# Side-chain changes in a minibinder against a hydrogenase maturation protease

The target was a hydrogenase maturation protease from Pirellulaceae, or possibly one domain of it.

Target sequence: MNNPTPHTCLIGLGSPHGDDQFGWAVVDRLATMELSHVTLTKSEHPVDILGVLDANERVIVVDAAEGLPPDEPIRKLQIANEIDIRFFHETPHRGTHDMGLESVFRLARSLKKPTDHVTLWVGNGEQFEPFSLMSATTQSNSVRCAELIASEVSDA

Starting minibinder, 68 residues: MEIPFRVEREYDAGGFRIREHREGDTTFYAVYEDDSPNDDPRDPDALFAIDDNGEVRLFDVARVRDLQ

Structure prediction before any mutation:
């Protein structure tokens, strides 16, 4: 009997461009918290999600978004049946064969992979200049997002 | 660079045309979006592989060479 690890897998999506580092920063913060039941991965490529859908009890995806209100700069979304991801900012410098997050979830359903156990956390990004640092606001939000996620995965 | 690709399954789903090639414990996917401005079958909109352990390999600069 081959029994894959029944863990939470968290993928922080991002790029080195300004506030698009939000998901990576969340991963870095979570890594300091000794969460033994959570596997943490950074990625630039939303297609990496396809590899974790079948073998994990819970999948958490963290990414930057645009246009979140100042009083709710972090949002949690459930990806149950259909995804309307209007908040995502795709980096303009990704390769021609790299699909955006919305397309990857639609593809996952087309490949008949489970998506009911996927939670998406997004944090507001204000600027995405090539190779620039995250804004102070987005850095602060990444710490708070990590705390919210850690609380949820610890309560389970 | 070209990836030799023997189409073993081909279907439409979710606004994609999907071609699969199985080699050992790894499945290669060539994915073509219905509304893609690129109509070259050698240059899919997404090209990646997933093995039975769930490891994903993205081929973001490669093309396919169709084997029959």
């Amino acid at each position: 009997m081959n029994n894959p690890t029944p863990h939470t897998c968290l993928i922080g999506l991002g790029s080195p461009h300004g506030d698009d580092q939000f998901g990576w920063a969340v991963v870095d913060r979570l890594a300091t918290m000794e969460l033994s039941h959570v596997t943490l991965t950074k990625s630039e490529h939303p297609v990496d999600i396809l590899g974790v859908l079948d073998a994990n009890e819970r999948v958490i995806v963290v990414d930057a978004a645009e246009g979140l209100p100042p009083d709710e700069p972090i949002r949690k979304l459930q990806i149950a049946n259909e995804i309307d991801i209007r908040f995502f900012h795709e980096t303009p410098h990704r390769g021609t064969h790299d699909m955006g997050l919305e397309s990857v979830f639609r593809l996952a359903r087309s490949l008949k992979k489970p998506t009911d156990h996927v939670t998406l956390w997004v944090g507001n990004g204000e600027q995405f200049e090539p190779f620039s640092l995250m804004s102070a606001t987005t850095q602060s939000n990444s710490v708070r997002c990590a705390e919210l996620i850690a609380s949820e995965v610890s309560d389970a | 660079m070209e990836i030799p690709f023997r189409v073993e399954r081909e279907y439409d789903a979710g606004g994609f045309r999907i071609r699969e090639h199985r080699e050992g414990d790894t499945t290669f996917y060539a994915v073509y979006e219905d509304d893609s401005p690129n109509d070259d079958p050698r240059d899919p909109d997404a090209l990646f592989a997933i093995d039975d352990n769930g490891e994903v390999r993205l081929f973001d600069v490669a093309r396919v060479r169709d084997l029959q």

The site comprised one helical stretch bearing Val47, Asp48, Leu50 and Gly51, another bearing Ser103, Arg106, Leu107, Ser110 and Leu111, and nearby loop residues including Asp98 and Met99. The binder met it mainly with its β-strands.

All structures and binding effects here were computed, and experiments might show otherwise. Each trial changed the best design so far, called the template, and was compared with it.

## The strands over the target's helices

Trial 1 changed binder Phe16 to Leu, Glu20 to Lys, Phe48 to His and Ile50 to Glu. The predicted effect on binding was severely detrimental. In the template, Phe16 lay against target Met99, Ser103, Arg106 and Leu107, Phe48 bridged target Leu50 and Leu107, and Ile50 also met Leu50. The variant could not be placed reliably. Setting polar groups against leucines was a plausible cause, although no change was isolated.

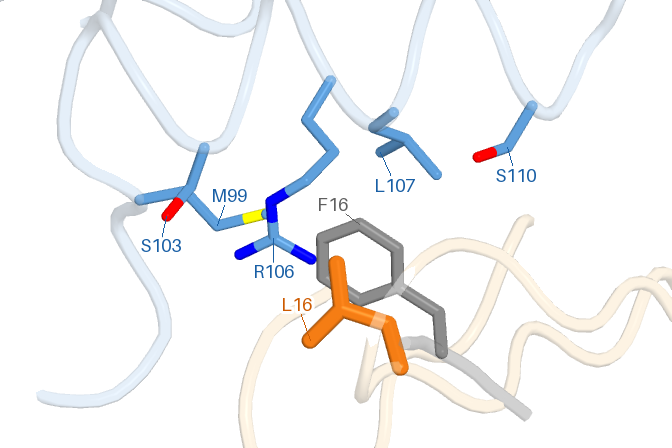
Binder Phe16 to Leu, overlaid on the template's pose, with the old side chain gray, the new one orange, and target Met99, Ser103, Arg106, Leu107 and Ser110 blue. Each close-up shows one of several predicted models, with close polar atoms joined by dashes; some don't hold up in repeat predictions, and the text doesn't count them.

In trial 2, the binder with Glu33 changed to Phe was expected to bind far less avidly than the template. The glutamate had only grazed target Met99 and Ser103, yet no dependable complex emerged after its replacement. Such light contacts did not explain the loss.

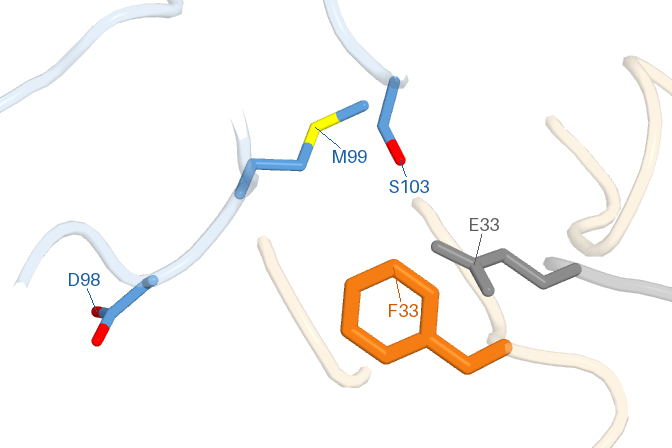
Binder Glu33 to Phe, with target Asp98, Met99 and Ser103.

Trial 3, binder Leu47 to Lys, was predicted to be highly unfavorable for binding. Leu47 had no lasting contact with the target, but the variant's placement became uncertain. A charge there may have disturbed the strand carrying the binder's contact residues Ala46 and Phe48.

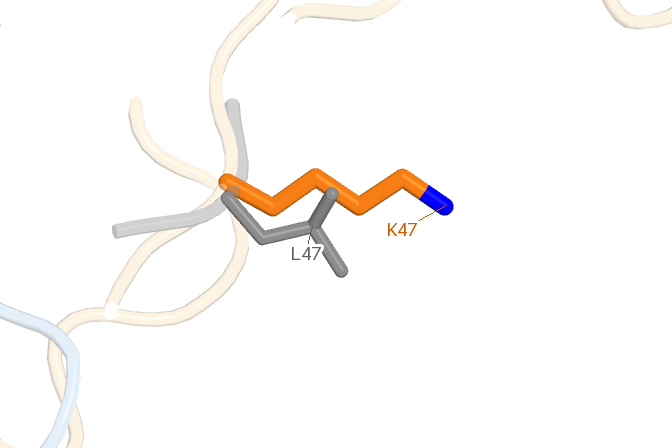
Binder Leu47 to Lys, overlaid on the template's pose.

Trial 4 changed binder Phe16 to Leu, Glu20 to Asn, Ala46 to Pro and Ala62 to Glu. The computed binding outlook was strongly negative, and no convincing arrangement was found. Phe16 and Ala46 had both rested on target Met99, while Glu20 and Ala62 only brushed target Leu111 and His97, respectively. Leucine offers less surface than phenylalanine, and proline lacks the backbone NH used in strand pairing, so either could have contributed.

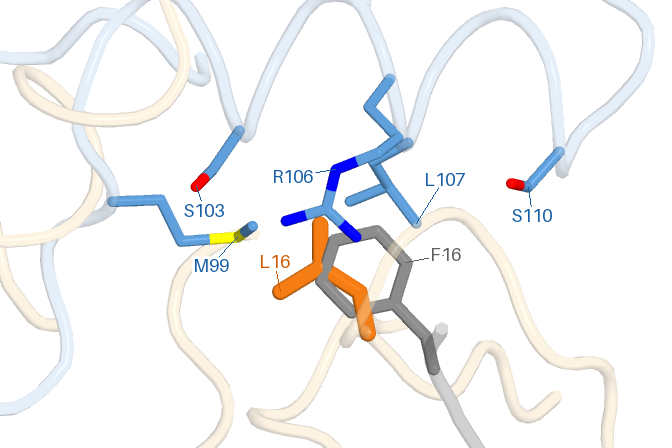
Binder Phe16 to Leu, overlaid on the template's pose, with target Met99, Ser103, Arg106, Leu107 and Ser110.

## Around target Val47 and Met99, and a binder loop

In trial 5, with binder Leu58 changed to Gln, predicted binding was stronger than for the template. Leucine had contacted target His45 and Val47; glutamine kept those contacts and also reached target Asp98. An amide probably suited this partly polar edge better than a purely nonpolar side chain. Gln58 was carried forward.

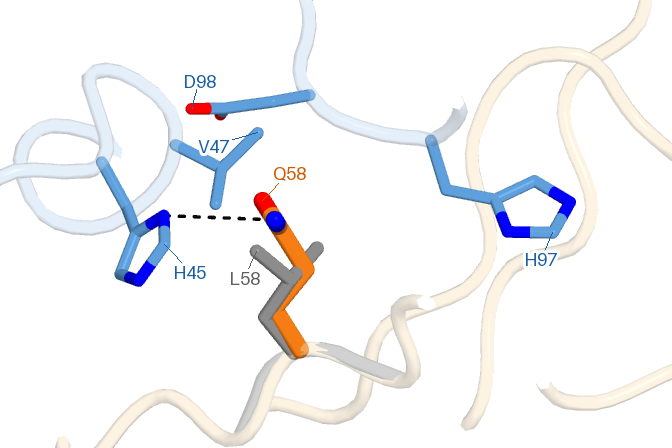
Binder Leu58 to Gln, with target His45, Val47, His97 and Asp98.

Under trial 6, which changed binder Ala46 to Leu and Gln68 to Asn, modelled affinity went up. Alanine had met only target Met99, whereas leucine spanned Met99 and Val47. Binder Ile50 also gained contact with target Gly51, although binder Asp43 lost its hydrogen bond to target His97 and binder Gln58 eased away from Val47. Position 68 had no steady contact in either form, so fuller nonpolar packing at 46 was the likelier, though unproven, explanation. Both changes entered the template.

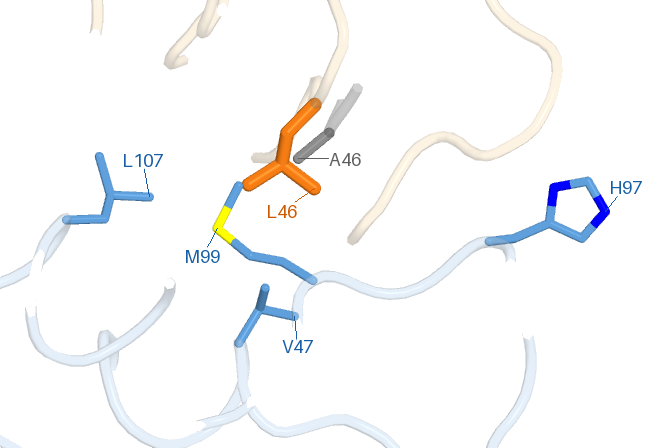
Binder Ala46 to Leu, with target Val47, His97, Met99 and Leu107.

In trial 7, the predicted effect of changing binder Ser36 to Asp was neutral. Neither side chain engaged the target from this loop, so the added charge presumably had little to act on. The template kept serine.

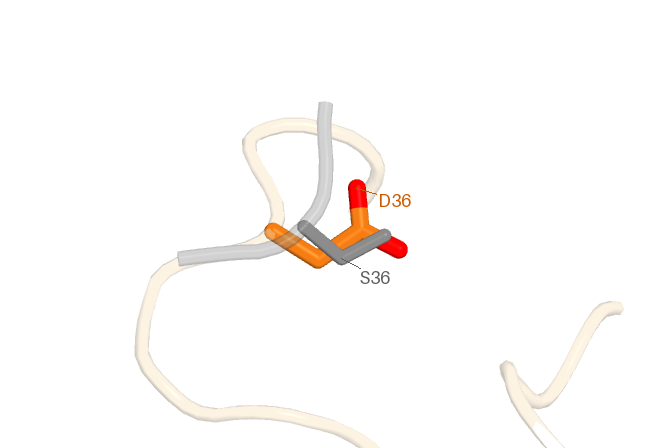
Binder Ser36 to Asp in close-up.

## The binder's sheet and its margins

In trial 8, the binder with Tyr29 to Val, Glu33 to Val, Phe48 to Ala and Gln58 to Met was expected to bind much less avidly than the template. Tyr29 had covered target Leu111, and Phe48 had covered target Leu50 and Leu107, while the other changed residues made only glancing contact. The variant had no well-defined position on the target, perhaps because removing the rings hollowed out its hydrophobic face.

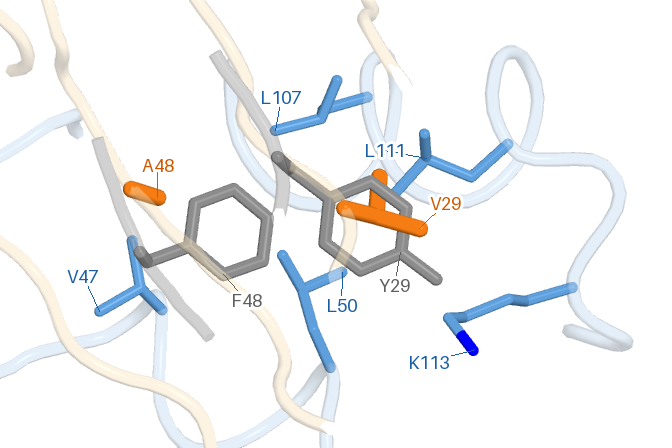
Binder Tyr29 to Val and Phe48 to Ala, overlaid on the template's pose, with target Val47, Leu50, Leu107, Leu111 and Lys113.

Trial 9 changed binder Gly15, Val31, Glu33 and Gln58 all to Trp, a set computed to be very unfavorable for binding. Val31 had sat against target Leu107, and the others had just skimmed the surface. No reliable complex resulted. Bulky indoles may have crowded the interface or strained the binder, but their separate effects were unknown.

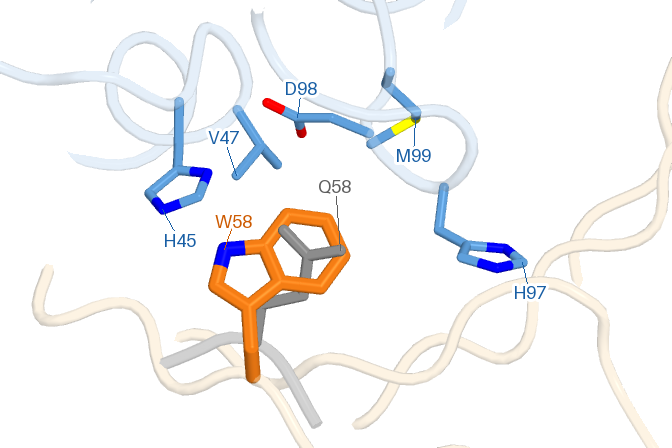
Binder Gln58 to Trp, with target His45, Val47, His97, Asp98 and Met99.

For trial 10, binder Phe16 to Tyr, the predicted binding outlook was sharply negative. Phenylalanine had nestled among target Met99, Arg106 and Leu107, of which tyrosine retained only Leu107. The binder shifted, and its Gly14 lost a backbone hydrogen bond to target Arg106. Tyrosine adds just a hydroxyl, which suggested that this spot lacked either the room or a polar partner for it.

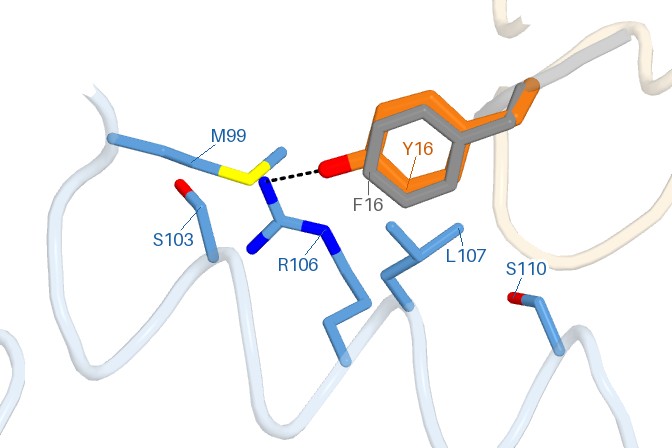
Binder Phe16 to Tyr, with target Met99, Ser103, Arg106, Leu107 and Ser110.

Trial 11 changed binder Tyr11 to Val, Glu33 to Arg, Asp60 to Pro and Asp66 to Leu. With these in place, modelled binding was far weaker than for the template. Tyr11 had lightly touched target Ser110 and Leu111, but Val11 lay on target Val47 and Leu50 in a different binding arrangement. None of the other new residues held a contact. The combination apparently disfavored the original fit without supplying an equally good one.

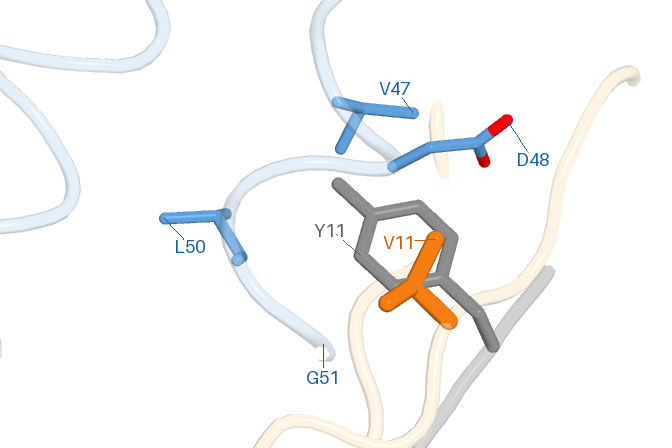
Binder Tyr11 to Val, with the template overlaid on the new pose beside target Val47, Asp48, Leu50 and Gly51.

Under trial 12, binder Glu20 to Ile and Leu47 to Phe, predicted affinity went down. Position 20 lost its faint contact with target Leu111, and binder position 47 still made none. Target Val47 now met binder Phe48 in place of Leu46. The new hydrophobic side chains thus seemed to rearrange nearby packing without reaching the target themselves.

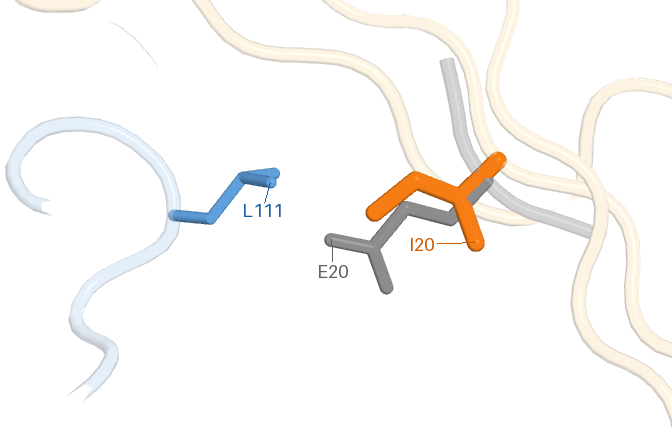
Binder Glu20 to Ile, with target Leu111.

## The turn beside target Arg106 and Ser110, and the periphery

Trial 13 changed binder Tyr11 to Asp, Phe16 to Leu, Leu46 to Val and Ile50 to Leu. The computed effect on binding was heavily detrimental. Leu16 preserved the phenylalanine's partners and Asp11 remained marginal, but Val46 no longer reached target Val47, and binder position 50 left target Leu50 and Gly51 to graze Lys113. Binder Ala13 lost its packing and backbone hydrogen bond with target Ser110, and the bond from binder Gly14 to target Arg106 also went. New contacts from binder Val31 to target Met99, and from Gln58 to target His45 and Val47, evidently did not compensate.

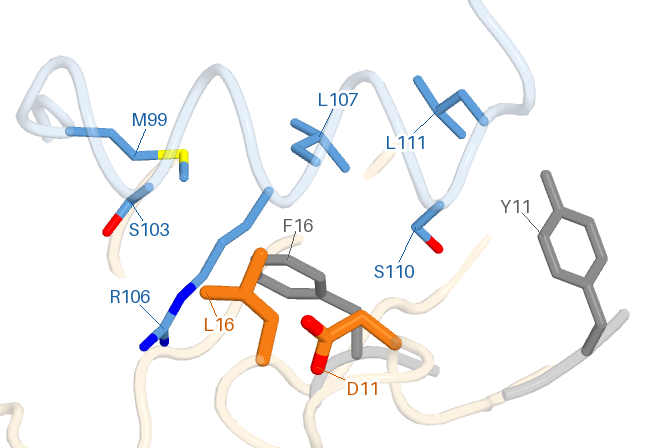
Binder Phe16 to Leu and Tyr11 to Asp, with target Met99, Ser103, Arg106, Leu107, Ser110 and Leu111.

In trial 14, the binder with Asp12 changed to Glu was expected to bind less avidly than the template. Neither acid made a persistent contact, although binder Ile50 lost touch with target Gly51. Any link between the longer side chain and that loss was unclear.

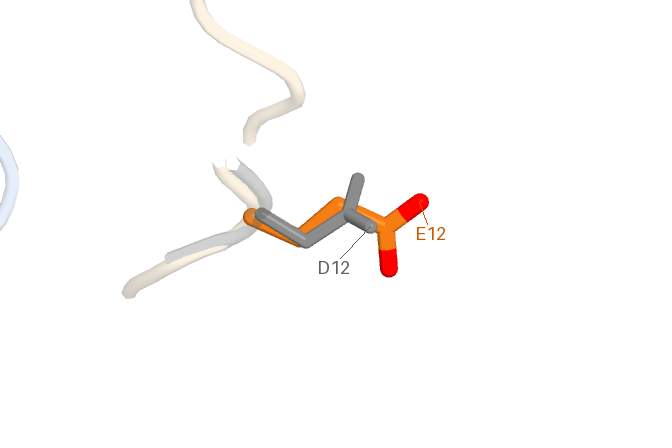
Binder Asp12 to Glu in close-up.

Trial 15, binder Gly15 to Tyr, was predicted to be strongly unfavorable for binding. The ring leaned on target Arg106, which glycine had hardly reached, but the backbone hydrogen bond from binder Gly14 to that arginine disappeared. Glycine allows backbone angles that other residues resist, so the turn may have needed it to position this bond.

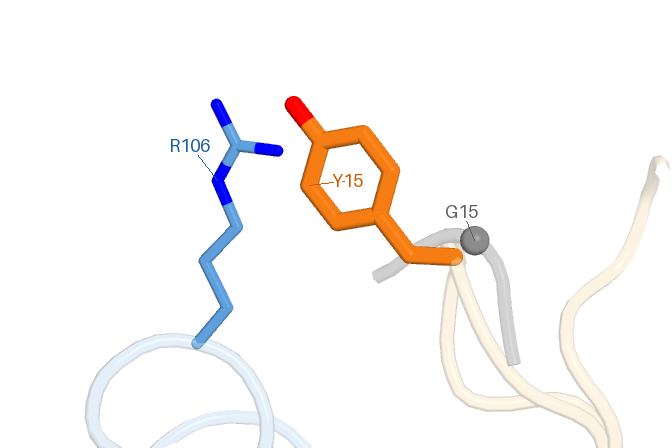
Binder Gly15 to Tyr, with target Arg106.

Trial 16 changed binder Asp12 to Glu, Tyr32 to Phe, Glu33 to Phe and Asp34 to Leu. The modelled binding outlook was positive. None of the new residues steadily touched the target, and position 33 gave up a slight contact with target Met99, so the contacts did not explain the gain. Glu12 alone had been unfavorable on this template, and Phe33 alone very unfavorable on the starting design, which suggested that their effects depended on the surrounding sequence. All four changes were carried forward.

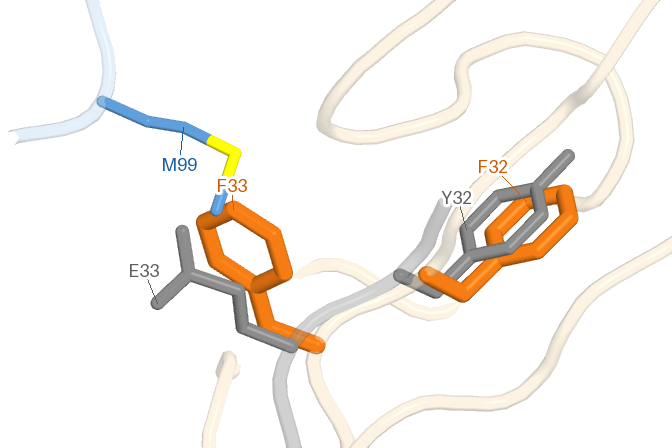
Binder Glu33 to Phe and Tyr32 to Phe, with target Met99.

Trial 17 changed binder Tyr11 to Ile, Asn38 to Asp, Ala49 to Ser and Ala62 to Ser. With these in place, predicted binding was weaker than for the template. Ile11 still brushed target Ser110 but no longer Leu111, and binder Ile18 lost its contact with Ser110. The other changed positions had no steady contacts before or after. Tyr11 may have supported its neighbors' packing, although it was never changed alone.

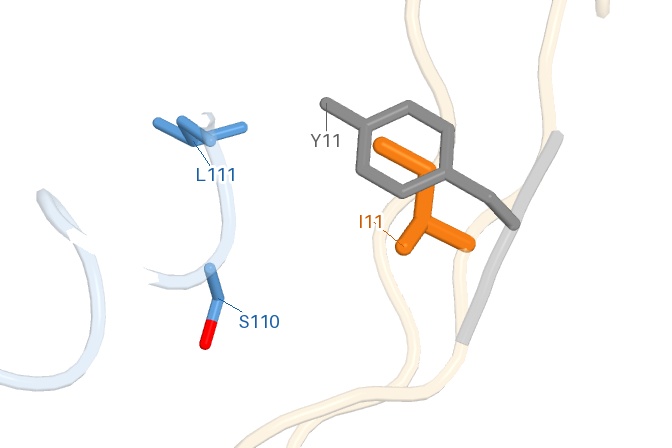
Binder Tyr11 to Ile, with target Ser110 and Leu111.

## The whole interface

The best design came from trial 16. It carried Asp12 to Glu, Tyr32 to Phe, Glu33 to Phe, Asp34 to Leu, Ala46 to Leu, Leu58 to Gln and Gln68 to Asn. Its interface was modelled with confidence, and its predicted binding was far better than that of the starting design.

Final sequence: MEIPFRVEREYEAGGFRIREHREGDTTFYAVFFLDSPNDDPRDPDLLFAIDDNGEVRQFDVARVRDLN

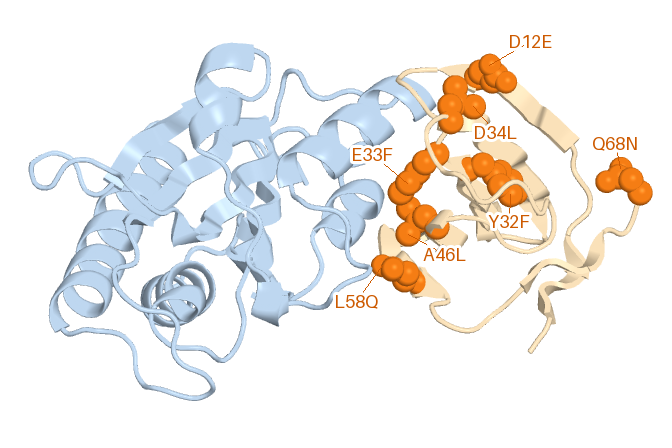
The final complex, with the target pale blue, the binder pale orange and side chains that differ from the start as orange spheres.

The predictions favored a hydrophobic sheet face matched to the target's helices. Binder Phe16 lay on target Met99, Arg106 and Leu107, Phe48 on Leu50 and Leu107, and Tyr29 on Leu111. Branched aliphatic binder residues filled in around these rings: Ile18 on target Leu107, Ser110 and Leu111, Val31 on Leu107, Leu46 on Met99, Ile50 on Leu50 and Gly51, and Val56 on Val47 and Asp48. At the edges, the predictions favored polar glutamine over leucine at binder position 58, and a turn that kept Gly15 and the backbone hydrogen bonds from Ala13 to target Ser110 and from Gly14 to target Arg106.

They disfavored tyrosine at binder positions 15 and 16 and lysine at 47, along with combinations that shrank the central side chains, made them polar or introduced several tryptophans. Positions without direct contacts shifted predicted binding in both directions, so changes there were best judged together with the rest of the sequence.